# Antibody Fv substitutions against a DjlA domain-containing protein

The target was co-chaperone DjlA N-terminal domain-containing protein.

Target sequence: MFERLFPRRKPDPKPLPQPTPQLALGALLVRVALADRTYRAAEVGQIDRILAQTFGLKPIEAAKLRATCEALERHAPGTPEFAQILREEVPYEDRKALGDAMWSVALADGARDDDEEIQLLAIETALGLSDADMTAAREKALNAL

Starting Fv, heavy and light chains each numbered sequentially: VH: QVQLQQSGAELVKPGASVKLSCKASGYTFTSYGMYWVKQRPGQGLEWIGEINPDSGSTNFNEKFKSKATLTVDKSSSTAYMQLSSLTSEDSAVYYCTREPRFDYWGQGTLVTVSA VL: DIQMTQSPASLSVSVGETVTITCRASENIHRYLAWYQQKQGKSPQLLVYATKYLFDGVPSRFSGSGSGTQYSLKINSLQSEDFGSYYCQHSRKGTITFGGGTKLEIK

The predicted pose of the binder on its target:
Amino acid sequence: MFERLFPRRKPDPKPLPQPTPQLALGALLVRVALADRTYRAAEVGQIDRILAQTFGLKPIEAAKLRATCEALERHAPGTPEFAQILREEVPYEDRKALGDAMWSVALADGARDDDEEIQLLAIETALGLSDADMTAAREKALNAL
Amino acid sequence: QVQLQQSGAELVKPGASVKLSCKASGYTFTSYGMYWVKQRPGQGLEWIGEINPDSGSTNFNEKFKSKATLTVDKSSSTAYMQLSSLTSEDSAVYYCTREPRFDYWGQGTLVTVSA
Amino acid sequence: DIQMTQSPASLSVSVGETVTITCRASENIHRYLAWYQQKQGKSPQLLVYATKYLFDGVPSRFSGSGSGTQYSLKINSLQSEDFGSYYCQHSRKGTITFGGGTKLEIK
């Protein structure tokens, strides 16, 4: 049911990688998908598509990056640290595109979950995204259903 | 450590113009929008406008569209606001602040318009 | 345009009391609501964003809540440093609106 979201006991865990913009982006997308503690195939597929498009990755490379982001999300600092990396290294227009992507993940299966909306608002705020642009991003994702 | 350092107080005559500055440090200037806010003595906060420091794109409260001009100088990480055709209604403290949710503010610049 | 009606306009209270400040929007703002504190002679400071999330360093005696058109800021067990003015705020494209403010004064 959820074994890939929880670490296995036994092996000494490898050191977590240092957060890069790729890892910070992926970790935030995973955090949105896990906001209601349920990780759905549509959300996984959408995360992989976004990572592949954003970073020019082949599908297997995107899936590997997502798996690393899942480990980072589980064991790493909260949303402000990931968002700070992106604020420092990514121009506003690209962070806005991330906001569009986060809404597309949150609505990937058509469900509107109050927990996902709340988590997304926290991430948008931490990324320095304007409320006006994120209101438009929400409407764009709804129209794409 | 994020800091927004604003220019000093201005005493100006009606009909004049004034140019206020807001120098940013401690973060990547082009990664955050810059906002300007007016506060008259003993009154609340009123949004003037915003500028995207990367593109130079602006957006204004309609009330201030003919009053304020916003620009940036990327090389000095400095935002500017020019206020034109000053009247006593323009006497206020003017703040710069960055998006989102205005997490960091300049110290404010007092503008006094007096005959 | 969205109107933000903040109440009360002022309060006179003692240290240790619990207060609630409310902010009503003229339409659904989908929890895009922030709270700011302004002490006398100082710049405003962010307290709460996205209705309920505390900004870094804000004490846990502050809490925000609400949805739809009605939002609240609660301050449990007031401290002497909590006196000042409080503003709610909402943004959308082309419009950034502050509430009228609430002045919190020592009794």

All structures and changes in binding described here were predicted, not measured.

## Light K93G

Light K93G decreased predicted affinity. It removed a long, charged side chain from CDR-L3, but neither version could be placed reliably on the target, so contacts offered no explanation. The starting design remained the reference.

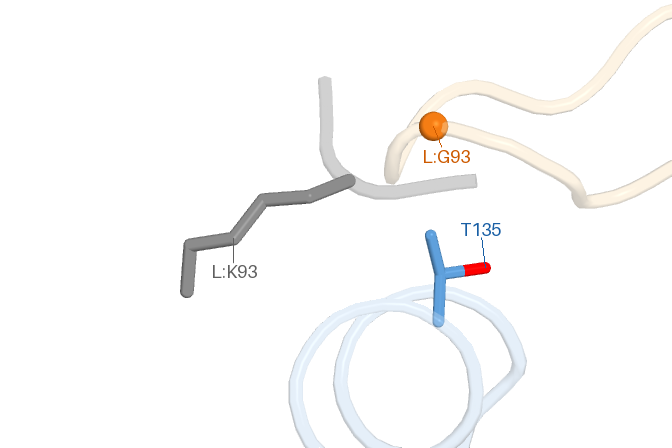
Light K93G by target Thr135, with the old binder overlaid on the new pose (old side chain gray, new orange, target blue). Each close-up shows one of several predicted models, with close polar atoms joined by dashes; the text follows the consensus of the predictions, so the two can differ.

## Heavy T28D, light R31H and Y32R

With heavy T28D and light R31H and Y32R, computed binding went up, and this candidate became the reference. A defined pose emerged: light His31 rested against target Asp114 and Ile118, while light Arg32 lay on target Leu121 and formed a salt bridge with Asp131. Heavy Asp28 made no lasting contact, suggesting that the CDR-L1 pair mattered more.

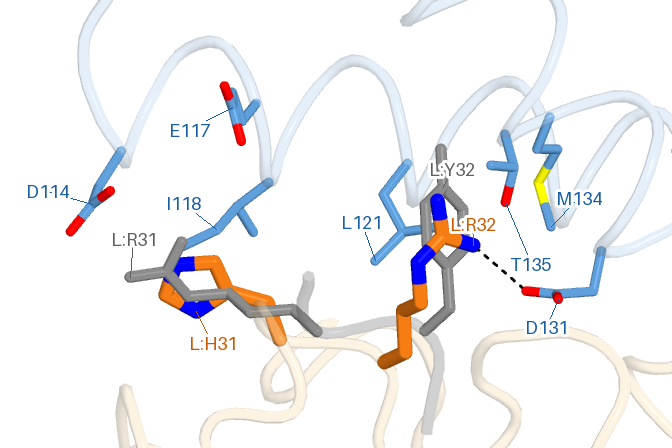
Light R31H and Y32R with target Asp114, Ile118, Leu121 and Asp131.

## Heavy E99P and R101K

Heavy E99P with R101K was expected to hurt greatly, and the reference stood. In CDR-H3, Glu99 had formed a salt bridge with target Arg87, and Arg101 had leaned on target Thr125 and Ala126. Proline cannot pair with a charge, and lysine lacks arginine's flat tip. Either loss might explain why the pose became uncertain.

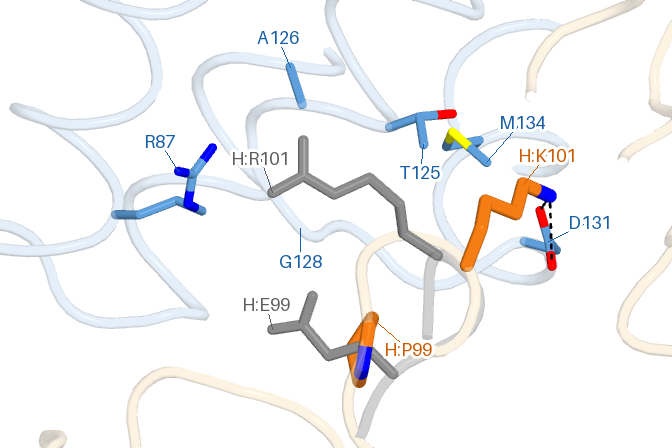
Heavy E99P and R101K with target Arg87, Thr125 and Ala126.

## Heavy Y32H and light Y49D

Predicted affinity fell sharply with heavy Y32H and light Y49D, which were dropped. Heavy Tyr32 in CDR-H1 had lain against target Arg87, and light Tyr49 in the framework against target Ala122. No dependable pose remained, perhaps because a smaller ring and a carboxylate replaced those broad surfaces poorly.

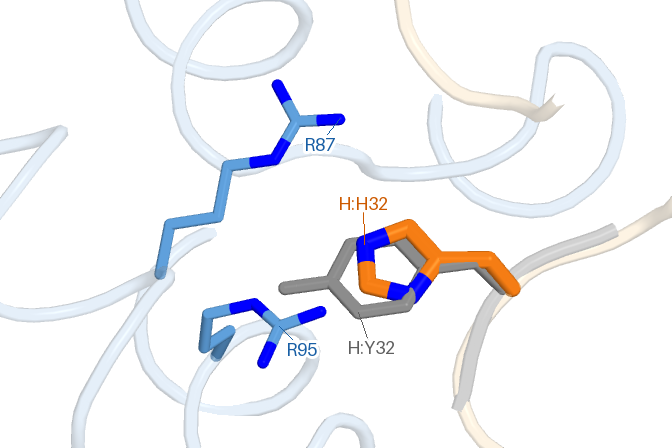
Heavy Y32H near target Arg87 and Arg95, with the variant overlaid on the earlier pose.

## Heavy P100V and light Y49L

Heavy P100V plus light Y49L lowered computed binding and was set aside. Heavy Pro100 had held no persistent contact, though it may have shaped CDR-H3. Leucine kept light position 49 hydrophobic but removed the ring beside target Ala122. The candidate could not be positioned reliably.

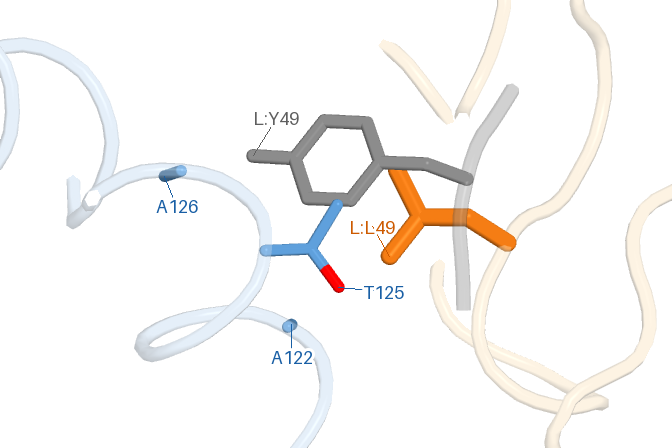
Light Y49L with target Ala122, Thr125 and Ala126.

## Light R92Y

Light R92Y increased predicted affinity and entered the reference. In CDR-L3, arginine had only grazed target Asp131, whereas tyrosine settled against target Thr135, probably a better surface for a ring. Light Ser91 gained a hydrogen bond to target Asp131, and heavy Pro100 reached target Gly128. The gain came even though light Arg32 lost its bridge to target Asp131 and approached the like-charged Arg138.

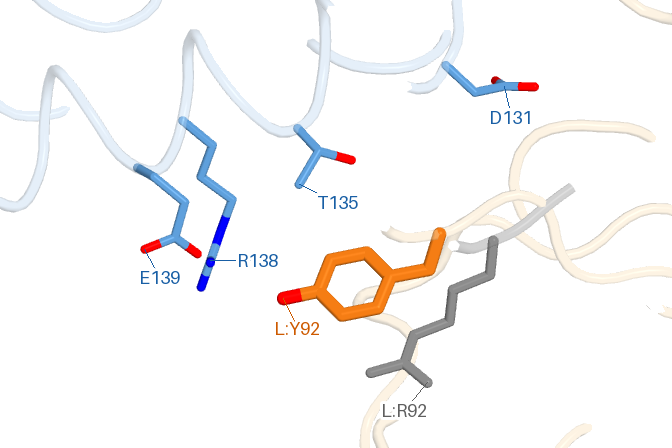
Light R92Y with target Asp131, Thr135, Arg138 and Glu139.

## Heavy Y32I, Y35F and R101N

Together, heavy Y32I, Y35F and R101N were expected to hurt, so the reference was kept. Tyr32 had both hydrogen-bonded to and lain against target Arg87, which isoleucine only brushed. Phe35 lost a faint contact with target Asp131, and Asn101 hydrogen-bonded to target Thr125 in place of arginine's packing. Heavy Arg98 also came near target Arg87, possibly adding repulsion.

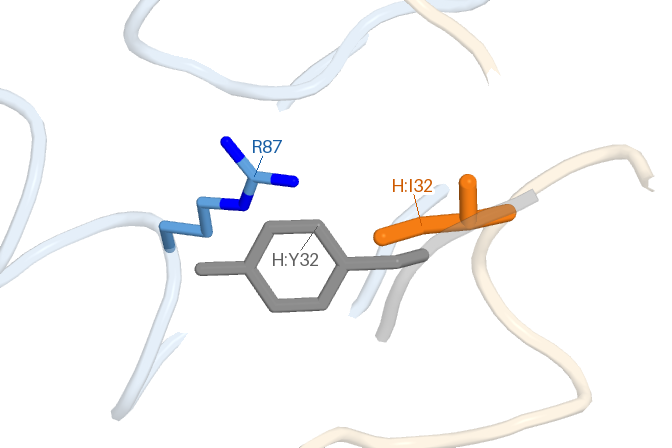
Heavy Y32I with target Arg87.

## Heavy S31D, light Y49D and Y53D

Computed binding went down steeply with heavy S31D and light Y49D and Y53D, and none was retained. Heavy Ser31 had skimmed target Arg87 and Arg95. Light Tyr49 had covered target Ala122, and Tyr53 in CDR-L2 both Ile118 and Ala122. The pose became unreliable, plausibly because carboxylates are costly to bury against a nonpolar helix face.

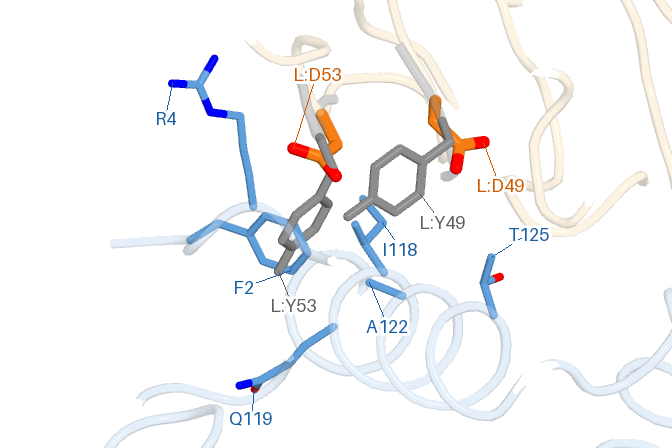
Light Y49D and Y53D with target Ile118, Gln119, Ala122 and Thr125.

## Heavy S31G and E99L, light R32Y

Heavy S31G and E99L with light R32Y decreased predicted affinity, leaving the reference unchanged. Heavy Gly31 made a backbone hydrogen bond to target Arg95, and heavy Leu99 met target Ser130, removing a negative charge near Asp131. Light Tyr32 spread across target Leu121, Met134, Thr135 and Arg138 but lacked arginine's salt bridge to Glu117. That loss may have outweighed the added packing.

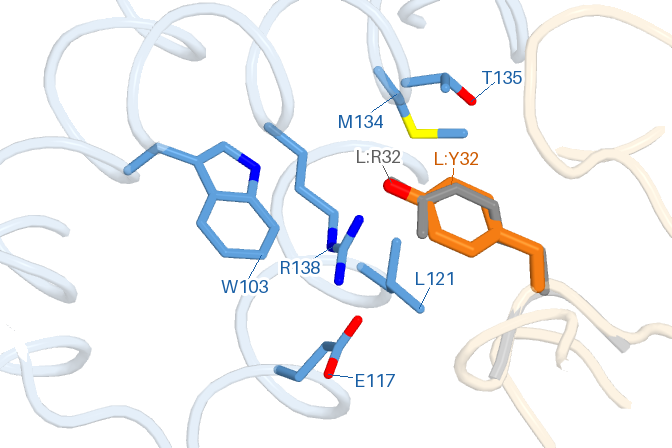
Light R32Y with target Glu117, Leu121, Met134, Thr135 and Arg138.

## Light R32K and Y49W

Light R32K and Y49W left computed binding about level and were not adopted. Lys32 stayed on target Leu121, exchanging the Glu117 salt bridge for a hydrogen bond to Thr135. Trp49 covered target Thr125 as well as Ala122. Light Ser67 gained a hydrogen bond to target Asp114, while heavy Pro100 left target Gly128. Gains and losses apparently balanced.

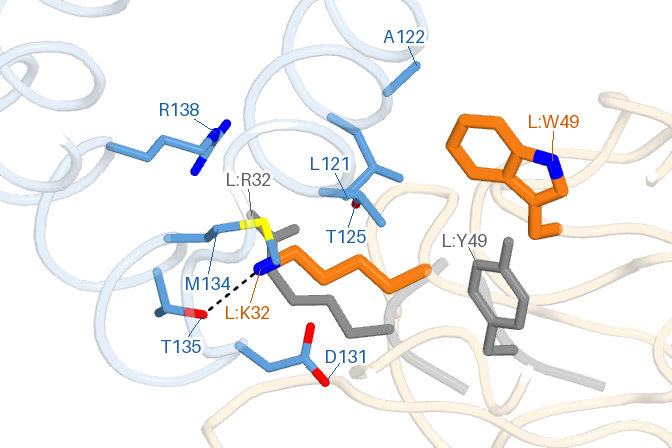
Light R32K and Y49W with target Leu121, Ala122, Thr125 and Thr135.

## Heavy Y32K and P100K, light A50L

A large drop in predicted affinity followed heavy Y32K and P100K with light A50L, and the reference held. No clear pose survived. Lysine replaced the heavy tyrosine bonded to target Arg87, inviting repulsion. Heavy Pro100 had sat against target Thr125 and Gly128, and light Ala50 against target Leu121 and Ala122, where longer side chains may have been crowded.

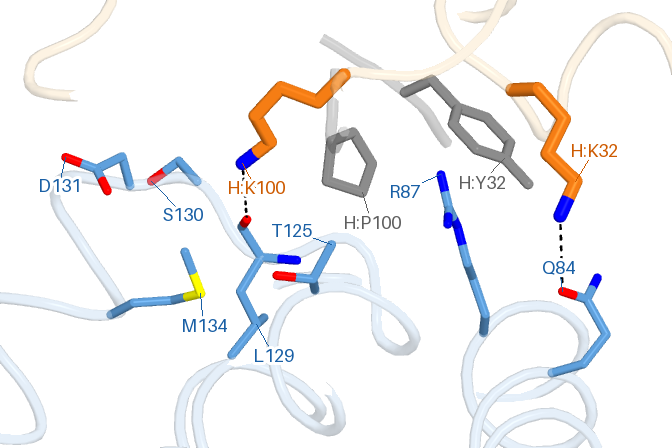
Heavy Y32K and P100K with target Gln84, Arg87, Thr125 and Asp131.

## Heavy R101H and light Y49G

Heavy R101H and light Y49G were expected to hurt severely and were discarded. Histidine shortened the side chain resting on target Thr125, and glycine removed the ring beside target Ala122. Withdrawing from neighboring turns of one helix may explain why the placement became doubtful.

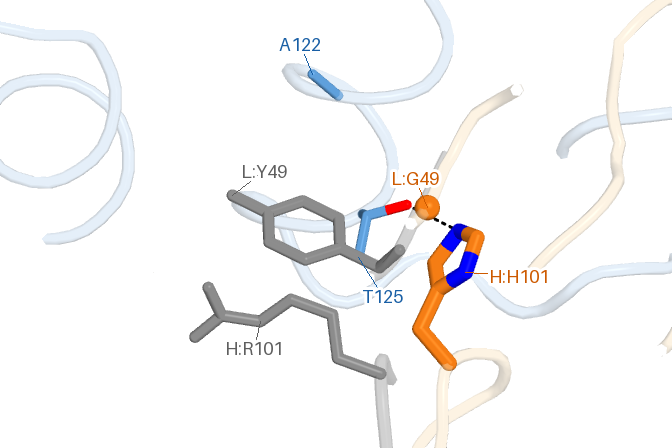
Heavy R101H and light Y49G with target Ala122 and Thr125.

## Light Y53I and K93G

Light Y53I with K93G raised computed binding, giving a new reference. Ile53 kept the contact with target Ile118 but gave up Ala122. Gly93 made a backbone hydrogen bond to target Thr135, which lysine had scarcely reached. Light Tyr92 gained a hydrogen bond to target Glu139 and heavy Ser31 a backbone bond to target Arg87, while heavy Pro100 left target Gly128. K93G alone had been predicted to hurt the starting design, so any benefit probably depended on its surroundings.

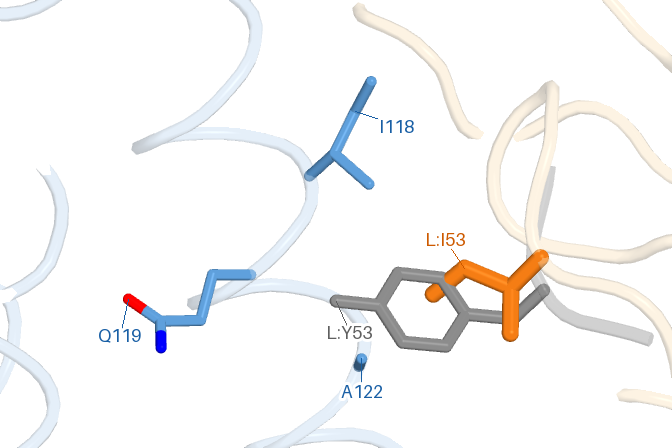
Light Y53I with target Ile118, Gln119 and Ala122.

## Light H31F and K52A

Predicted affinity decreased with light H31F and K52A, and neither was kept. Phe31 preserved histidine's packing against target Asp114, Glu117 and Ile118 but could not hydrogen-bond to Asp114. Ala52 lost lysine's salt bridge to target Asp115 and its contact with Ile118. Heavy Pro100 gained contacts with target Thr125 and Gly128, apparently too little to compensate.

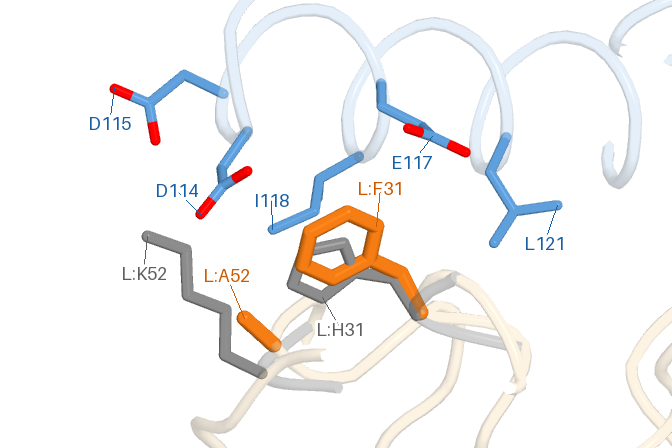
Light H31F and K52A with target Asp114, Asp115, Glu117 and Ile118.

## Heavy G33M and P100T

Heavy G33M and P100T were expected to help, and both joined the reference. Pro100 had been only marginally in contact with target Leu129 and Asp131, whereas threonine nestled against Ser130, Asp131 and Met134. Position 33 made no stable contact before or after, so Thr100 seemed the likelier contributor, though neither was tested alone.

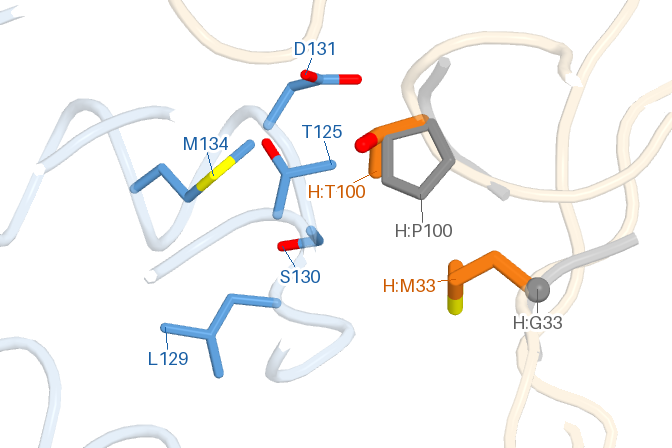
Heavy G33M and P100T with target Leu129, Ser130, Asp131 and Met134.

## Heavy T100H and light G93I

Computed binding plunged with heavy T100H and light G93I, so the reference stayed. Heavy His100 left target Ser130 but still met Asp131 and Met134, and hydrogen-bonded to Thr125 and Asp131. Light Ile93 lost glycine's backbone bond to target Thr135, perhaps because its branched side chain constrained the loop. These contacts did not fully explain so large a drop.

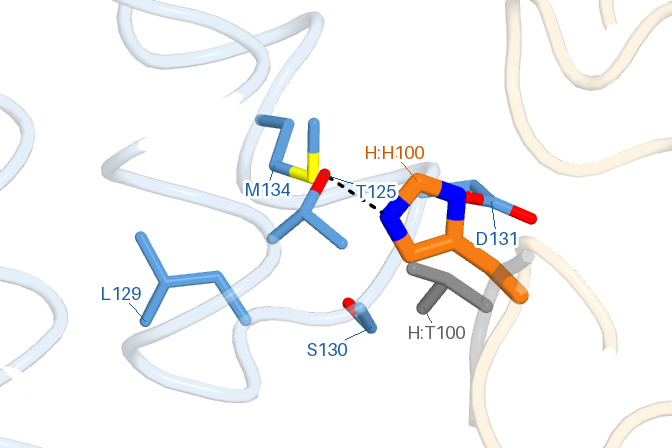
Heavy T100H with target Thr125, Ser130, Asp131 and Met134.

## The resulting design

The best design carried heavy T28D, G33M and P100T and light R31H, Y32R, Y53I, R92Y and K93G. Its predicted affinity was far above that of the start, and its modelled interface was well defined.

Final Fv: VH: QVQLQQSGAELVKPGASVKLSCKASGYDFTSYMMYWVKQRPGQGLEWIGEINPDSGSTNFNEKFKSKATLTVDKSSSTAYMQLSSLTSEDSAVYYCTRETRFDYWGQGTLVTVSA VL: DIQMTQSPASLSVSVGETVTITCRASENIHHRLAWYQQKQGKSPQLLVYATKILFDGVPSRFSGSGSGTQYSLKINSLQSEDFGSYYCQHSYGGTITFGGGTKLEIK

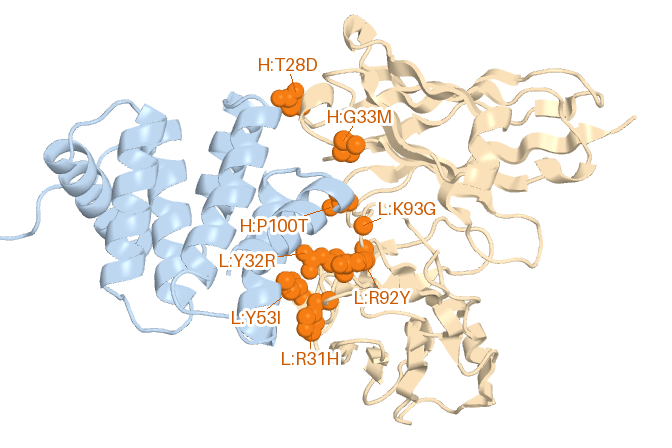
The whole final complex, target pale blue and binder pale orange, with side chains that differ from the start as orange spheres.

## What the predictions favor

Along the target helix from Asp114 to Thr125, the predictions favor hydrogen-bond donors and positive charges that also pack: light His31 for Asp114, light Lys52 for Asp115, and light Arg32 for Glu117. Target Ile118 and Leu121 suit nonpolar cover from light Ile53 and Ala50, and target Thr125 suits heavy Arg101. Light position 49 appears to prefer a large aromatic, although it made no firm contact in the final model.

From target Ser130 to Glu139, they favor compact heavy Thr100, light Ser91 bonding to Asp131, and light His30 bonding to Arg138. Light Tyr92 supplies a ring for target Thr135 and a hydrogen bond to Glu139, while light Gly93 lets the backbone approach. Target Arg87 is best met by acidic heavy Glu99, the heavy Ser31 backbone and heavy Tyr32, which also bonds to target Gln84.

The predictions disfavor acids facing target Ile118 and Ala122, replacing heavy Tyr32 or Arg101, long or bulky residues at heavy 100, and giving up polar partners for the target's acidic patch. These cautions are inferences from combined substitutions, since only light R92Y was isolated as a predicted gain.